# Notes on a nanobody against a DUF6966 domain protein

The surface in question is mostly loop. Two loop stretches lie side by side, both carrying aspartates, with exposed valine, methionine and tyrosine side chains among them and a tryptophan at the edge of a helix. It offers negative charge, greasy patches and free backbone groups.

The target is the DUF6966 domain-containing protein from Rhodopirellula sallentina. The binder is a nanobody, a single antibody domain that makes contact mainly through three loops, CDR1, CDR2 and CDR3. Both chains are numbered sequentially from the first residue shown, not by an antibody scheme.

Target sequence: MNPEHRAAQLQTLIERLRRLVPILTADADCVWARHFANCLHRAETFADGFTQDDLNGLSSSVMSVYGGMGSFNDYVAYGAGGRPVDGFAGLCGDVYDAALNLRVIEAQP

Starting nanobody: QVQLQESGGGLVQAGGSLRLSCAASGNISRFHGLGWYRQAPGKERELVAGITRRGRTKYADSVKGRFTISRDNAKNTVYLQMNSLKPEDTAVYYCAVSLRNGGWLEEFMDYWGQGTQVTVSS

Predicted starting complex, target first:
Amino acid sequence: MNPEHRAAQLQTLIERLRRLVPILTADADCVWARHFANCLHRAETFADGFTQDDLNGLSSSVMSVYGGMGSFNDYVAYGAGGRPVDGFAGLCGDVYDAALNLRVIEAQP
Amino acid sequence: QVQLQESGGGLVQAGGSLRLSCAASGNISRFHGLGWYRQAPGKERELVAGITRRGRTKYADSVKGRFTISRDNAKNTVYLQMNSLKPEDTAVYYCAVSLRNGGWLEEFMDYWGQGTQVTVSS
């Protein structure tokens, strides 16, 4: 995979995290907000250059909280008025997929 | 600080039922996550059932359809109704609660009860 393609994949993850993080931080009690904010910050430090190990580490960090029962998969975001945020589950899946795609671009020897 | 006290455990025959209670010393309506966990000898503690502040429930696959978590905010109590019990359900059962909103991972639970033994004989 050429460097421009990998950079585009990283930018996709950054864009998804930029949508997710404000939603999580609006909930002052959200346990996931700091984790994803740290992932976004780390991803942004790679904008001027990265190795595949950087991308693999970022991917692993993002994906590490998606799991079985009790994980981020069970979190529901609520907006003003107590209603669930529209499209939130889809956004969470988009973040997961963007992180996973960073690994799939690993070059074979 | 909030203290949690489990009760309702004991010895029961397979196929039987038990109802666990977890009484809190403070107002449970302020907790975002309330859950029941269990630990069998030689195994890691696992989440059995969780209920959120808004009433969403979640169950481990091994107990779905047999166990029901509920809460009574007026009595500051969380319940676990356990039906169709199996020997594999034998464990110490713990109640835990979180002031944080995010799920029921053990690392996010702020207060734990001391546990109550459930033993299911064949």

No measured affinities support the outcomes below; they are predictions, and the structures are computed too.

In the starting model, CDR3 does much of the work. Binder Asn101 hydrogen-bonds to target Asp27, and its backbone pairs with target Asp29 and Val31. The backbone of binder Gly102 bonds to target Trp32. Binder Trp104 pairs through its backbone with target Gly70 and rests against Gly70 and Asp74, while binder Leu105 and Phe108 cover greasy surface around Trp32. From CDR1, binder His32 bonds to target Asp29. In CDR2, binder Arg54 lies on target Tyr78, Arg56 on Val76, and Lys58 forms a salt bridge with Asp74. This nanobody is the first reference; each design is compared with the reference of its moment.

## Tyrosine 59 to histidine

This design changes tyrosine 59 to histidine, near the end of CDR2. It is predicted to bind better than the reference, and becomes the new one. Binder Tyr59 only grazes target Met69, and His59 does the same. Histidine is smaller and more polar, but the contacts do not explain the gain.

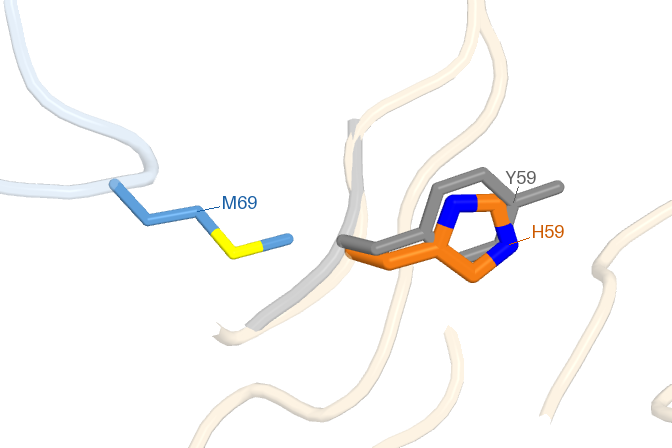
Tyrosine 59 to histidine near target Met69, with the old side chain in gray, the new one in orange and the target in blue. Only one of the repeated predictions is pictured each time, with dashes for its possible hydrogen bonds; the text counts only contacts that most of the models share.

## Lysine 58 to histidine

Next door in CDR2, lysine 58 becomes histidine. Predicted affinity is far lower, so the reference keeps its lysine. Binder Lys58 sits against target Asp74 and forms a salt bridge with it. For His58 the model gives no dependable placement, so its new contacts are unknown. A likely reason is charge: lysine carries a full positive charge to set against the aspartate, whereas histidine is mostly neutral at ordinary pH.

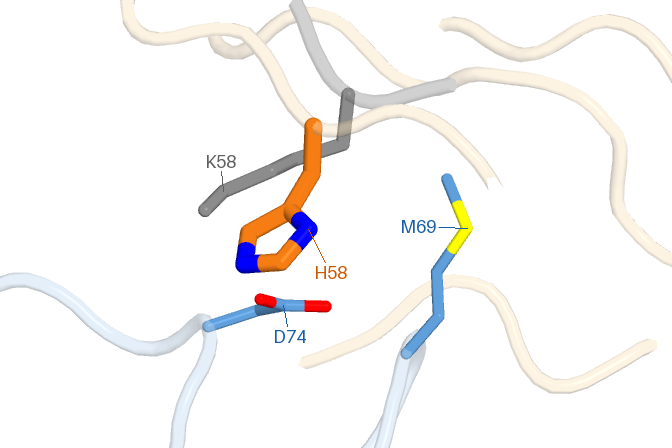
Lysine 58 to histidine, with target Met69 and Asp74.

## Arginine 56 to phenylalanine, glycine 103 to serine, leucine 105 to tyrosine

Three swaps arrive together: arginine 56 to phenylalanine in CDR2, and glycine 103 to serine and leucine 105 to tyrosine in CDR3. The combination is predicted to be strongly deleterious, and the reference stays. In the reference, the side chain of binder Arg56 hydrogen-bonds to the backbone of target Asp74 and covers Val76. Binder Gly103 lightly meets target Gly70, and Leu105 nestles against Gly70 and Ser71. None of the replacements is placed reliably. Phenylalanine cannot make the arginine's hydrogen bond, which may be part of the cost, but the three swaps cannot be told apart.

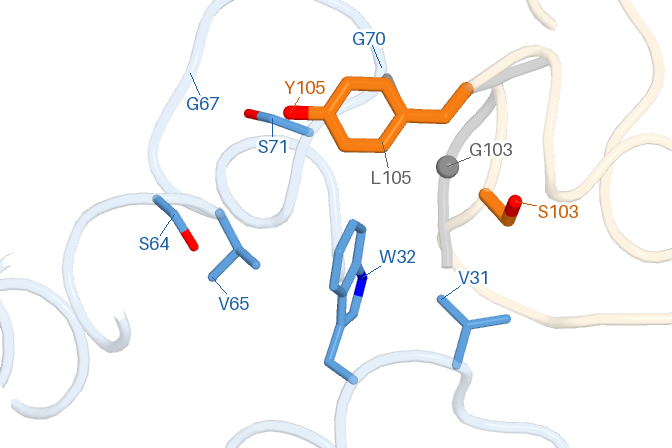
Leucine 105 to tyrosine and glycine 103 to serine, among target residues including Trp32, Gly70 and Ser71.

## Tryptophan 104 to phenylalanine

Here tryptophan 104, in the middle of CDR3, becomes phenylalanine. The swap is predicted to impair binding, and the tryptophan remains in the reference. Binder Trp104 pairs backbone to backbone with target Gly70, and its side chain covers Gly70 and Asp74. The modelled position of Phe104 is too uncertain to read. Phenylalanine is aromatic as well but smaller, so it probably covers less of this surface.

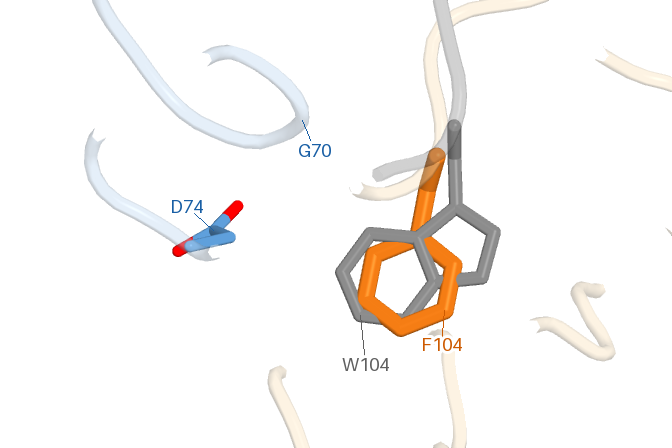
Tryptophan 104 to phenylalanine, with target Gly70 and Asp74.

## Asparagine 101 to serine

Early in CDR3, asparagine 101 is swapped for serine. Predicted affinity drops by a large margin, and the reference does not change. Binder Asn101 is a busy residue: it hydrogen-bonds to target Asp27, pairs through its backbone with Asp29 and Val31, and touches Asp29 and Tyr75. What Ser101 does instead cannot be read with confidence. Serine is also polar but shorter, so the contact with Tyr75 is the one it seems most likely to lose.

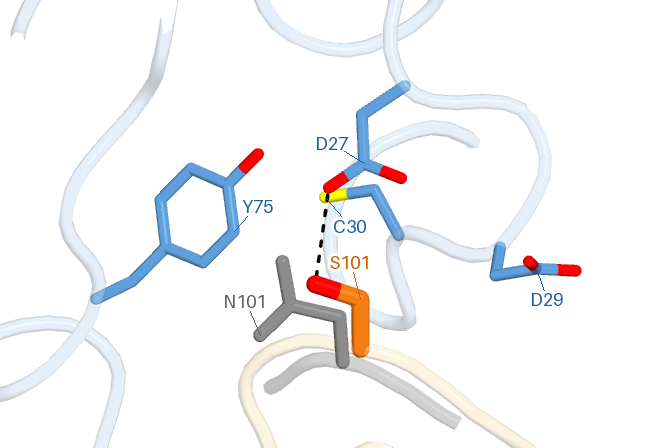
Asparagine 101 to serine, with target Asp27, Asp29, Cys30 and Tyr75.

## Threonine 52 to asparagine, arginine 56 to tyrosine, asparagine 101 to serine

The serine at 101 returns, now joined by two CDR2 swaps, threonine 52 to asparagine and arginine 56 to tyrosine. This design is predicted to bind better, and all three swaps pass into the reference. Binder Thr52 has no steady contact with the target, while Asn52 hydrogen-bonds to target Tyr78. At 56, the arginine's bond to the backbone of target Asp74 goes, but Tyr56 still covers Val76. Binder Ser101 keeps the bond to Asp27, the backbone pairing with Asp29 and Val31, and the contact with Asp29; only Tyr75 is lost.

The same serine is strongly unfavorable alone, so its predicted effect depends on its company. Asparagine's longer polar side chain at 52 may help by reaching Tyr78, but nothing here separates it from the tyrosine at 56.

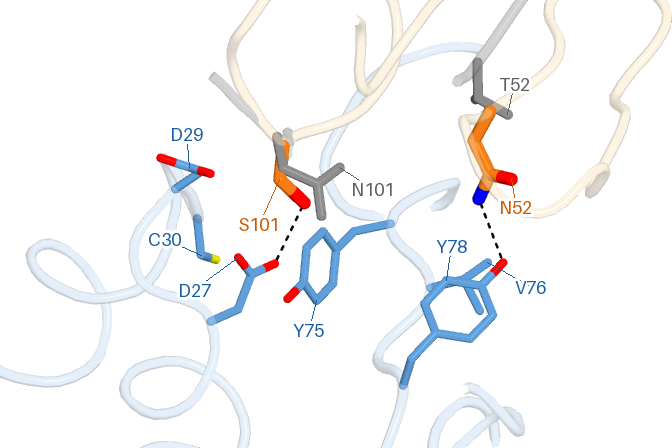
Asparagine 101 to serine and threonine 52 to asparagine, with target residues including Asp27, Asp29, Tyr75 and Tyr78.

## Glycine 102 to leucine

In this design glycine 102, in CDR3, becomes leucine. It is predicted to bind far worse, and the glycine stays in the reference. Binder Gly102 meets the target through its backbone, which hydrogen-bonds to target Trp32. No trustworthy position emerges for Leu102. Glycine has no side chain, so leucine puts bulk where there was none, and that may disturb the close backbone approach.

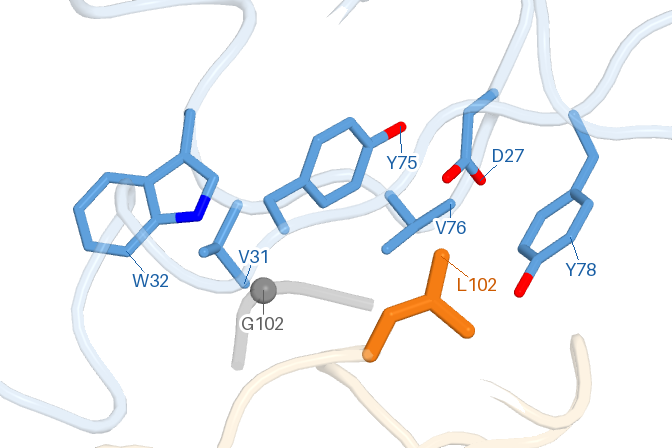
Glycine 102 to leucine, laid onto the earlier design's pose, with target residues including Val31, Trp32 and Tyr75.

## Serine 101 to tryptophan, tryptophan 104 to asparagine, phenylalanine 108 to valine

Three CDR3 swaps come at once: serine 101 to tryptophan, tryptophan 104 to asparagine, and phenylalanine 108 to valine. Together they are predicted to impair binding severely, and the reference holds. It has Ser101 bonded to target Asp27 and paired with Asp29 and Val31, Trp104 covering Gly70 and Asp74, and Phe108 lying on Val31 and Trp32. The model settles none of the three new side chains. The design places a large side chain where a small one sat and removes two aromatic ones, a plausible mismatch in size, though no single swap can be blamed.

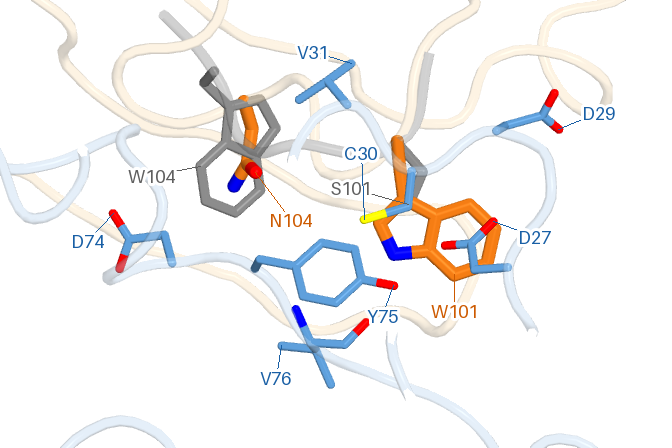
Serine 101 to tryptophan and tryptophan 104 to asparagine, laid onto the earlier design's pose, with target residues including Asp27, Asp29 and Asp74.

## Glycine 50 to alanine

Glycine 50, at the start of CDR2, gains a single methyl group as alanine. Predicted affinity is lower, and the reference keeps glycine. Both Gly50 and Ala50 of the binder make only a faint contact with target Met69. The visible change is elsewhere: binder Leu105 no longer touches target Ser71. The extra methyl may slightly unsettle the neighboring fit, but such a small change in contacts explains the result only in part.

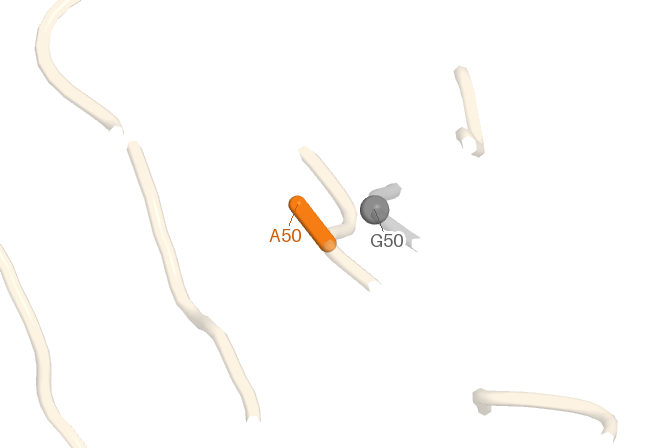
Glycine 50 to alanine, where no target residue is close enough to be drawn.

## Arginine 54 to histidine

At the tip of CDR2, arginine 54 becomes histidine. The swap is predicted to be beneficial, and His54 enters the reference. Binder Arg54 lies against target Tyr78, and His54 keeps that same contact. Histidine is shorter than arginine and usually uncharged, so a more compact side chain may suit this spot, although the contact list itself does not change.

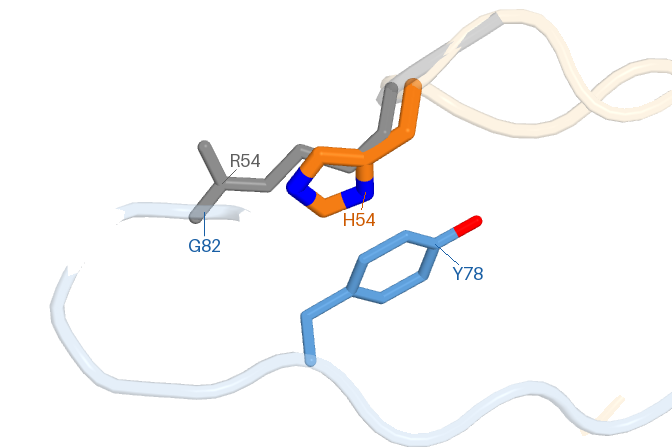
Arginine 54 to histidine, with target Tyr78 and Gly82.

## Lysine 58 to valine, leucine 105 to histidine, phenylalanine 108 to tryptophan

This design combines lysine 58 to valine in CDR2 with leucine 105 to histidine and phenylalanine 108 to tryptophan in CDR3. It is predicted to bind worse, and the reference stands. Binder Val58 still touches target Met69 and Asp74, as Lys58 does. At 105, histidine stays on target Gly70 but loses both the backbone pairing with Gly70 and the contact with Ser71. Binder Trp108 remains on target Val31 but leaves Trp32. The polar histidine may suit the leucine's place poorly, yet the three swaps share the result.

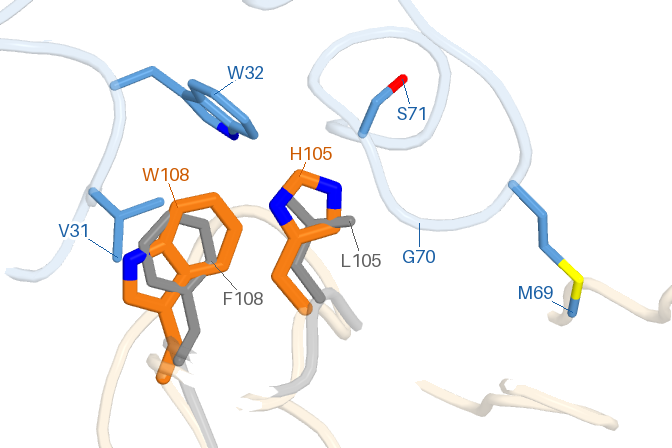
Leucine 105 to histidine and phenylalanine 108 to tryptophan, with target residues including Val31, Trp32, Gly70 and Ser71.

## Lysine 58 to histidine, on the current reference

Lysine 58 to histidine comes round again, this time beside Asn52, His54, Tyr56 and Ser101. Now predicted affinity is higher, and His58 joins the reference. In this setting binder Lys58 touches target Met69 and Asp74 but is no longer modelled in a salt bridge. His58 keeps both contacts and adds a hydrogen bond to Asp74. With no salt bridge to give up, the histidine's polar ring may be the better partner here. The opposite outcome earlier shows how much the surrounding loop matters.

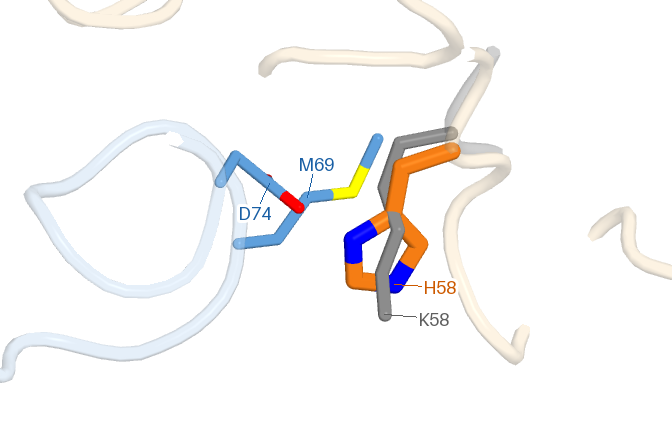
Lysine 58 to histidine, with target Met69 and Asp74.

## Serine 101 to methionine

Serine 101 becomes methionine in this CDR3 design. It is predicted to be strongly deleterious, and serine remains. Binder Ser101 hydrogen-bonds to target Asp27, pairs through its backbone with Asp29 and Val31, and rests on Asp29. Met101 has no pose that can be relied on. Methionine is larger and greasy, so it cannot replace the serine side chain's hydrogen bond beside the two aspartates.

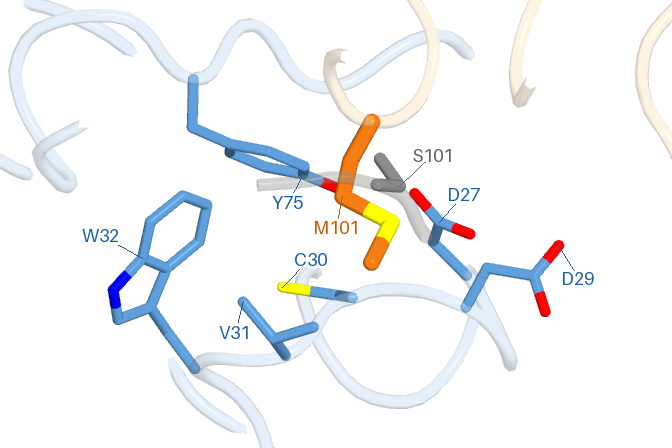
Serine 101 to methionine, with target residues including Asp27, Asp29 and Val31.

## Histidine 54 to tyrosine

Histidine 54, at the CDR2 tip, is exchanged for tyrosine. Predicted affinity falls sharply, and the reference keeps histidine. Binder His54 lies on target Tyr78; where Tyr54 would go is unclear. Tyrosine is aromatic too, so a ring alone does not seem to be enough. Its greater size may be the trouble, which would also fit the gain when the long arginine gave way to histidine.

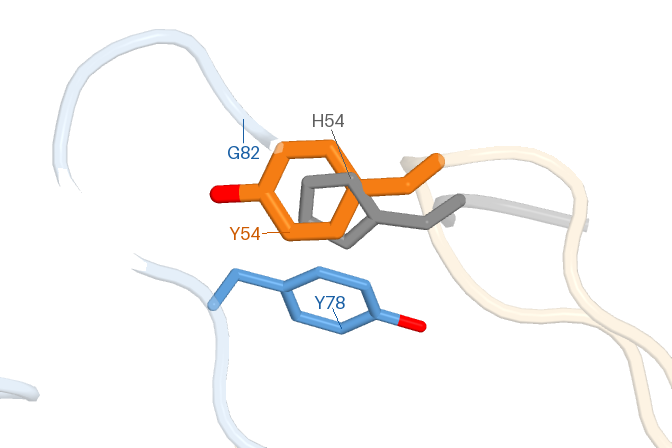
Histidine 54 to tyrosine, with target Tyr78 and Gly82.

## Serine 101 to glutamate

Position 101 changes once more, from serine to glutamate. The design is predicted to bind much worse, and the reference is unchanged. The serine's bond to target Asp27 and its contacts with Asp29 are again at stake, and the model offers no firm placement for Glu101. Glutamate brings a negative charge towards two aspartates, so repulsion is a likely reason.

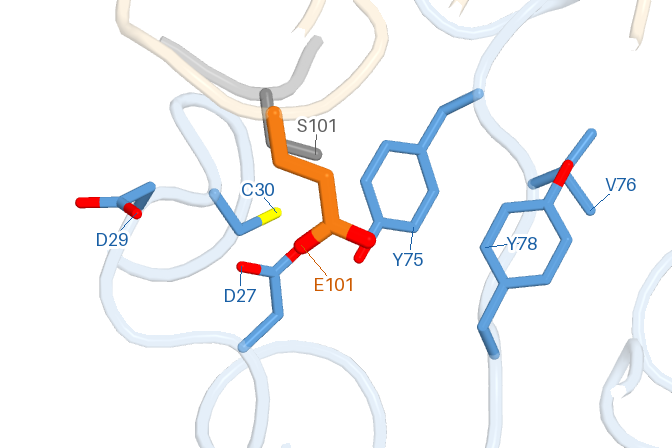
Serine 101 to glutamate, laid onto the earlier design's pose, with target residues including Asp27, Asp29 and Tyr75.

## Histidine 32 to phenylalanine, glycine 102 to proline, phenylalanine 108 to tyrosine

One CDR1 swap, histidine 32 to phenylalanine, joins two in CDR3, glycine 102 to proline and phenylalanine 108 to tyrosine. The set is predicted to impair binding by a wide margin, and none of it is kept. In the reference, binder His32 hydrogen-bonds to target Asp29, the backbone of Gly102 bonds to Trp32, and Phe108 covers Val31 and Trp32. All three replacements lack a reliable position. Phenylalanine cannot hydrogen-bond through its side chain as His32 does, which may contribute, but the shares of the three swaps stay unknown.

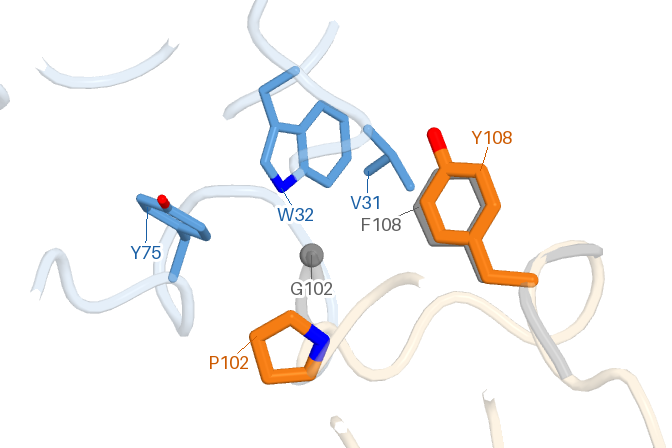
Phenylalanine 108 to tyrosine and glycine 102 to proline, laid onto the earlier design's pose, with target Val31, Trp32 and Tyr75.

## Arginine 100 to threonine, glycine 102 to valine, tryptophan 104 to threonine

Three CDR3 positions change together: arginine 100 to threonine, glycine 102 to valine, and tryptophan 104 to threonine. Predicted affinity decreases greatly, and the reference stays put. There, binder Arg100 lies along target Val31, Gly102 bonds through its backbone to Trp32, and Trp104 pairs with Gly70 and covers Asp74. The new residues cannot be placed with confidence. Threonine is much smaller than either arginine or tryptophan, so lost coverage is a reasonable guess, with no way to divide the effect.

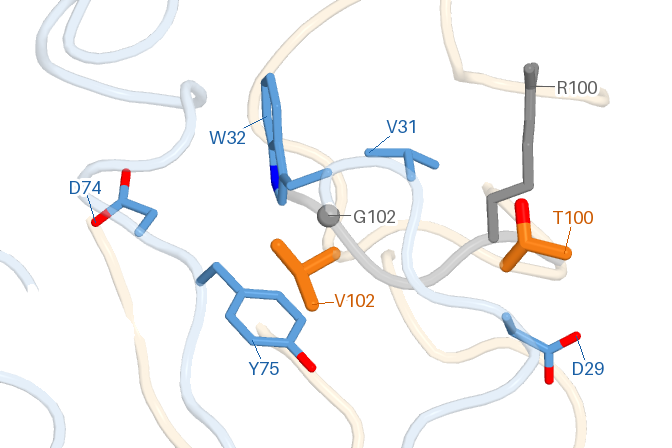
Glycine 102 to valine and arginine 100 to threonine, laid onto the earlier design's pose, with target residues including Val31, Trp32 and Tyr75.

## Tryptophan 104 to histidine

Tryptophan 104 alone becomes histidine. This is predicted to be strongly deleterious, and the tryptophan stays. Binder Trp104 pairs with target Gly70 and spreads over Gly70 and Asp74, while His104 has no dependable pose. Histidine is a smaller and more polar ring, so it probably covers this patch less well, in line with the loss predicted for phenylalanine.

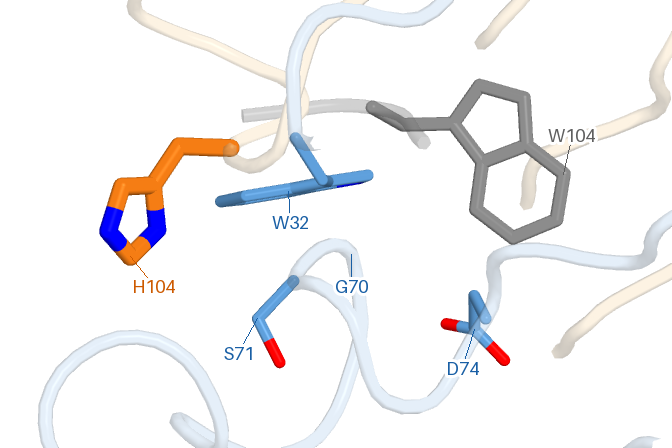
Tryptophan 104 to histidine, laid onto the earlier design's pose, with target Trp32, Gly70, Ser71 and Asp74.

## The best design

The last reference is the best design overall. It differs from the starting nanobody by threonine 52 to asparagine, arginine 54 to histidine, arginine 56 to tyrosine, lysine 58 to histidine, tyrosine 59 to histidine and asparagine 101 to serine. It is predicted to bind far better than the start, with an interface modelled confidently. In this model, binder Tyr56 also hydrogen-bonds to target Asp74.

Best nanobody: QVQLQESGGGLVQAGGSLRLSCAASGNISRFHGLGWYRQAPGKERELVAGINRHGYTHHADSVKGRFTISRDNAKNTVYLQMNSLKPEDTAVYYCAVSLRSGGWLEEFMDYWGQGTQVTVSS

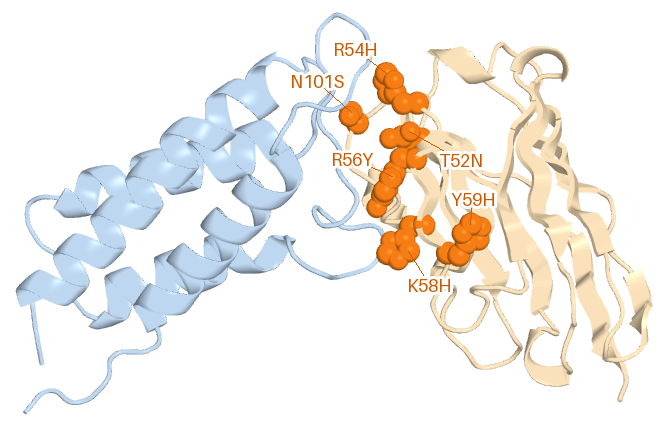
The whole complex, with the target in pale blue, the binder in pale orange and the side chains that differ from the start as orange spheres.

## What this target wants from a binder

The predictions favor a CDR3 that meets the target closely through its backbone, with a few well-chosen side chains. At 101, beside target Asp27 and Asp29, they favor a small polar residue. Serine does well with the altered CDR2, though not with the original one, where asparagine is preferred. Methionine and glutamate both do badly there, so grease and negative charge are best avoided. At 102 they favor glycine: leucine alone is strongly unfavorable, and valine and proline appear only in poor combinations.

At 104 they favor tryptophan, since phenylalanine and histidine each lower predicted affinity alone. Leucine 105 and phenylalanine 108 cover the surface around target Trp32, Gly70 and Ser71, and His32 bonds to Asp29. Keeping them is sensible, but their replacements were only seen in groups, so the case is weaker. The same holds for Arg100.

In CDR2, a compact histidine is favored at 54 against target Tyr78, over both arginine and tyrosine. Position 58 needs a partner for target Asp74: lysine in the original loop, histidine in the altered one. Asparagine 52 and tyrosine 56 belong to a favorable group, without separate proof for either. Glycine is preferred over alanine at 50, and histidine over tyrosine at 59, for reasons the contacts leave largely open.

The broadest lesson is about context. The same swap at 58 or 101 can be predicted to hurt in one loop and help in another, so it is worth testing again once its neighbors change.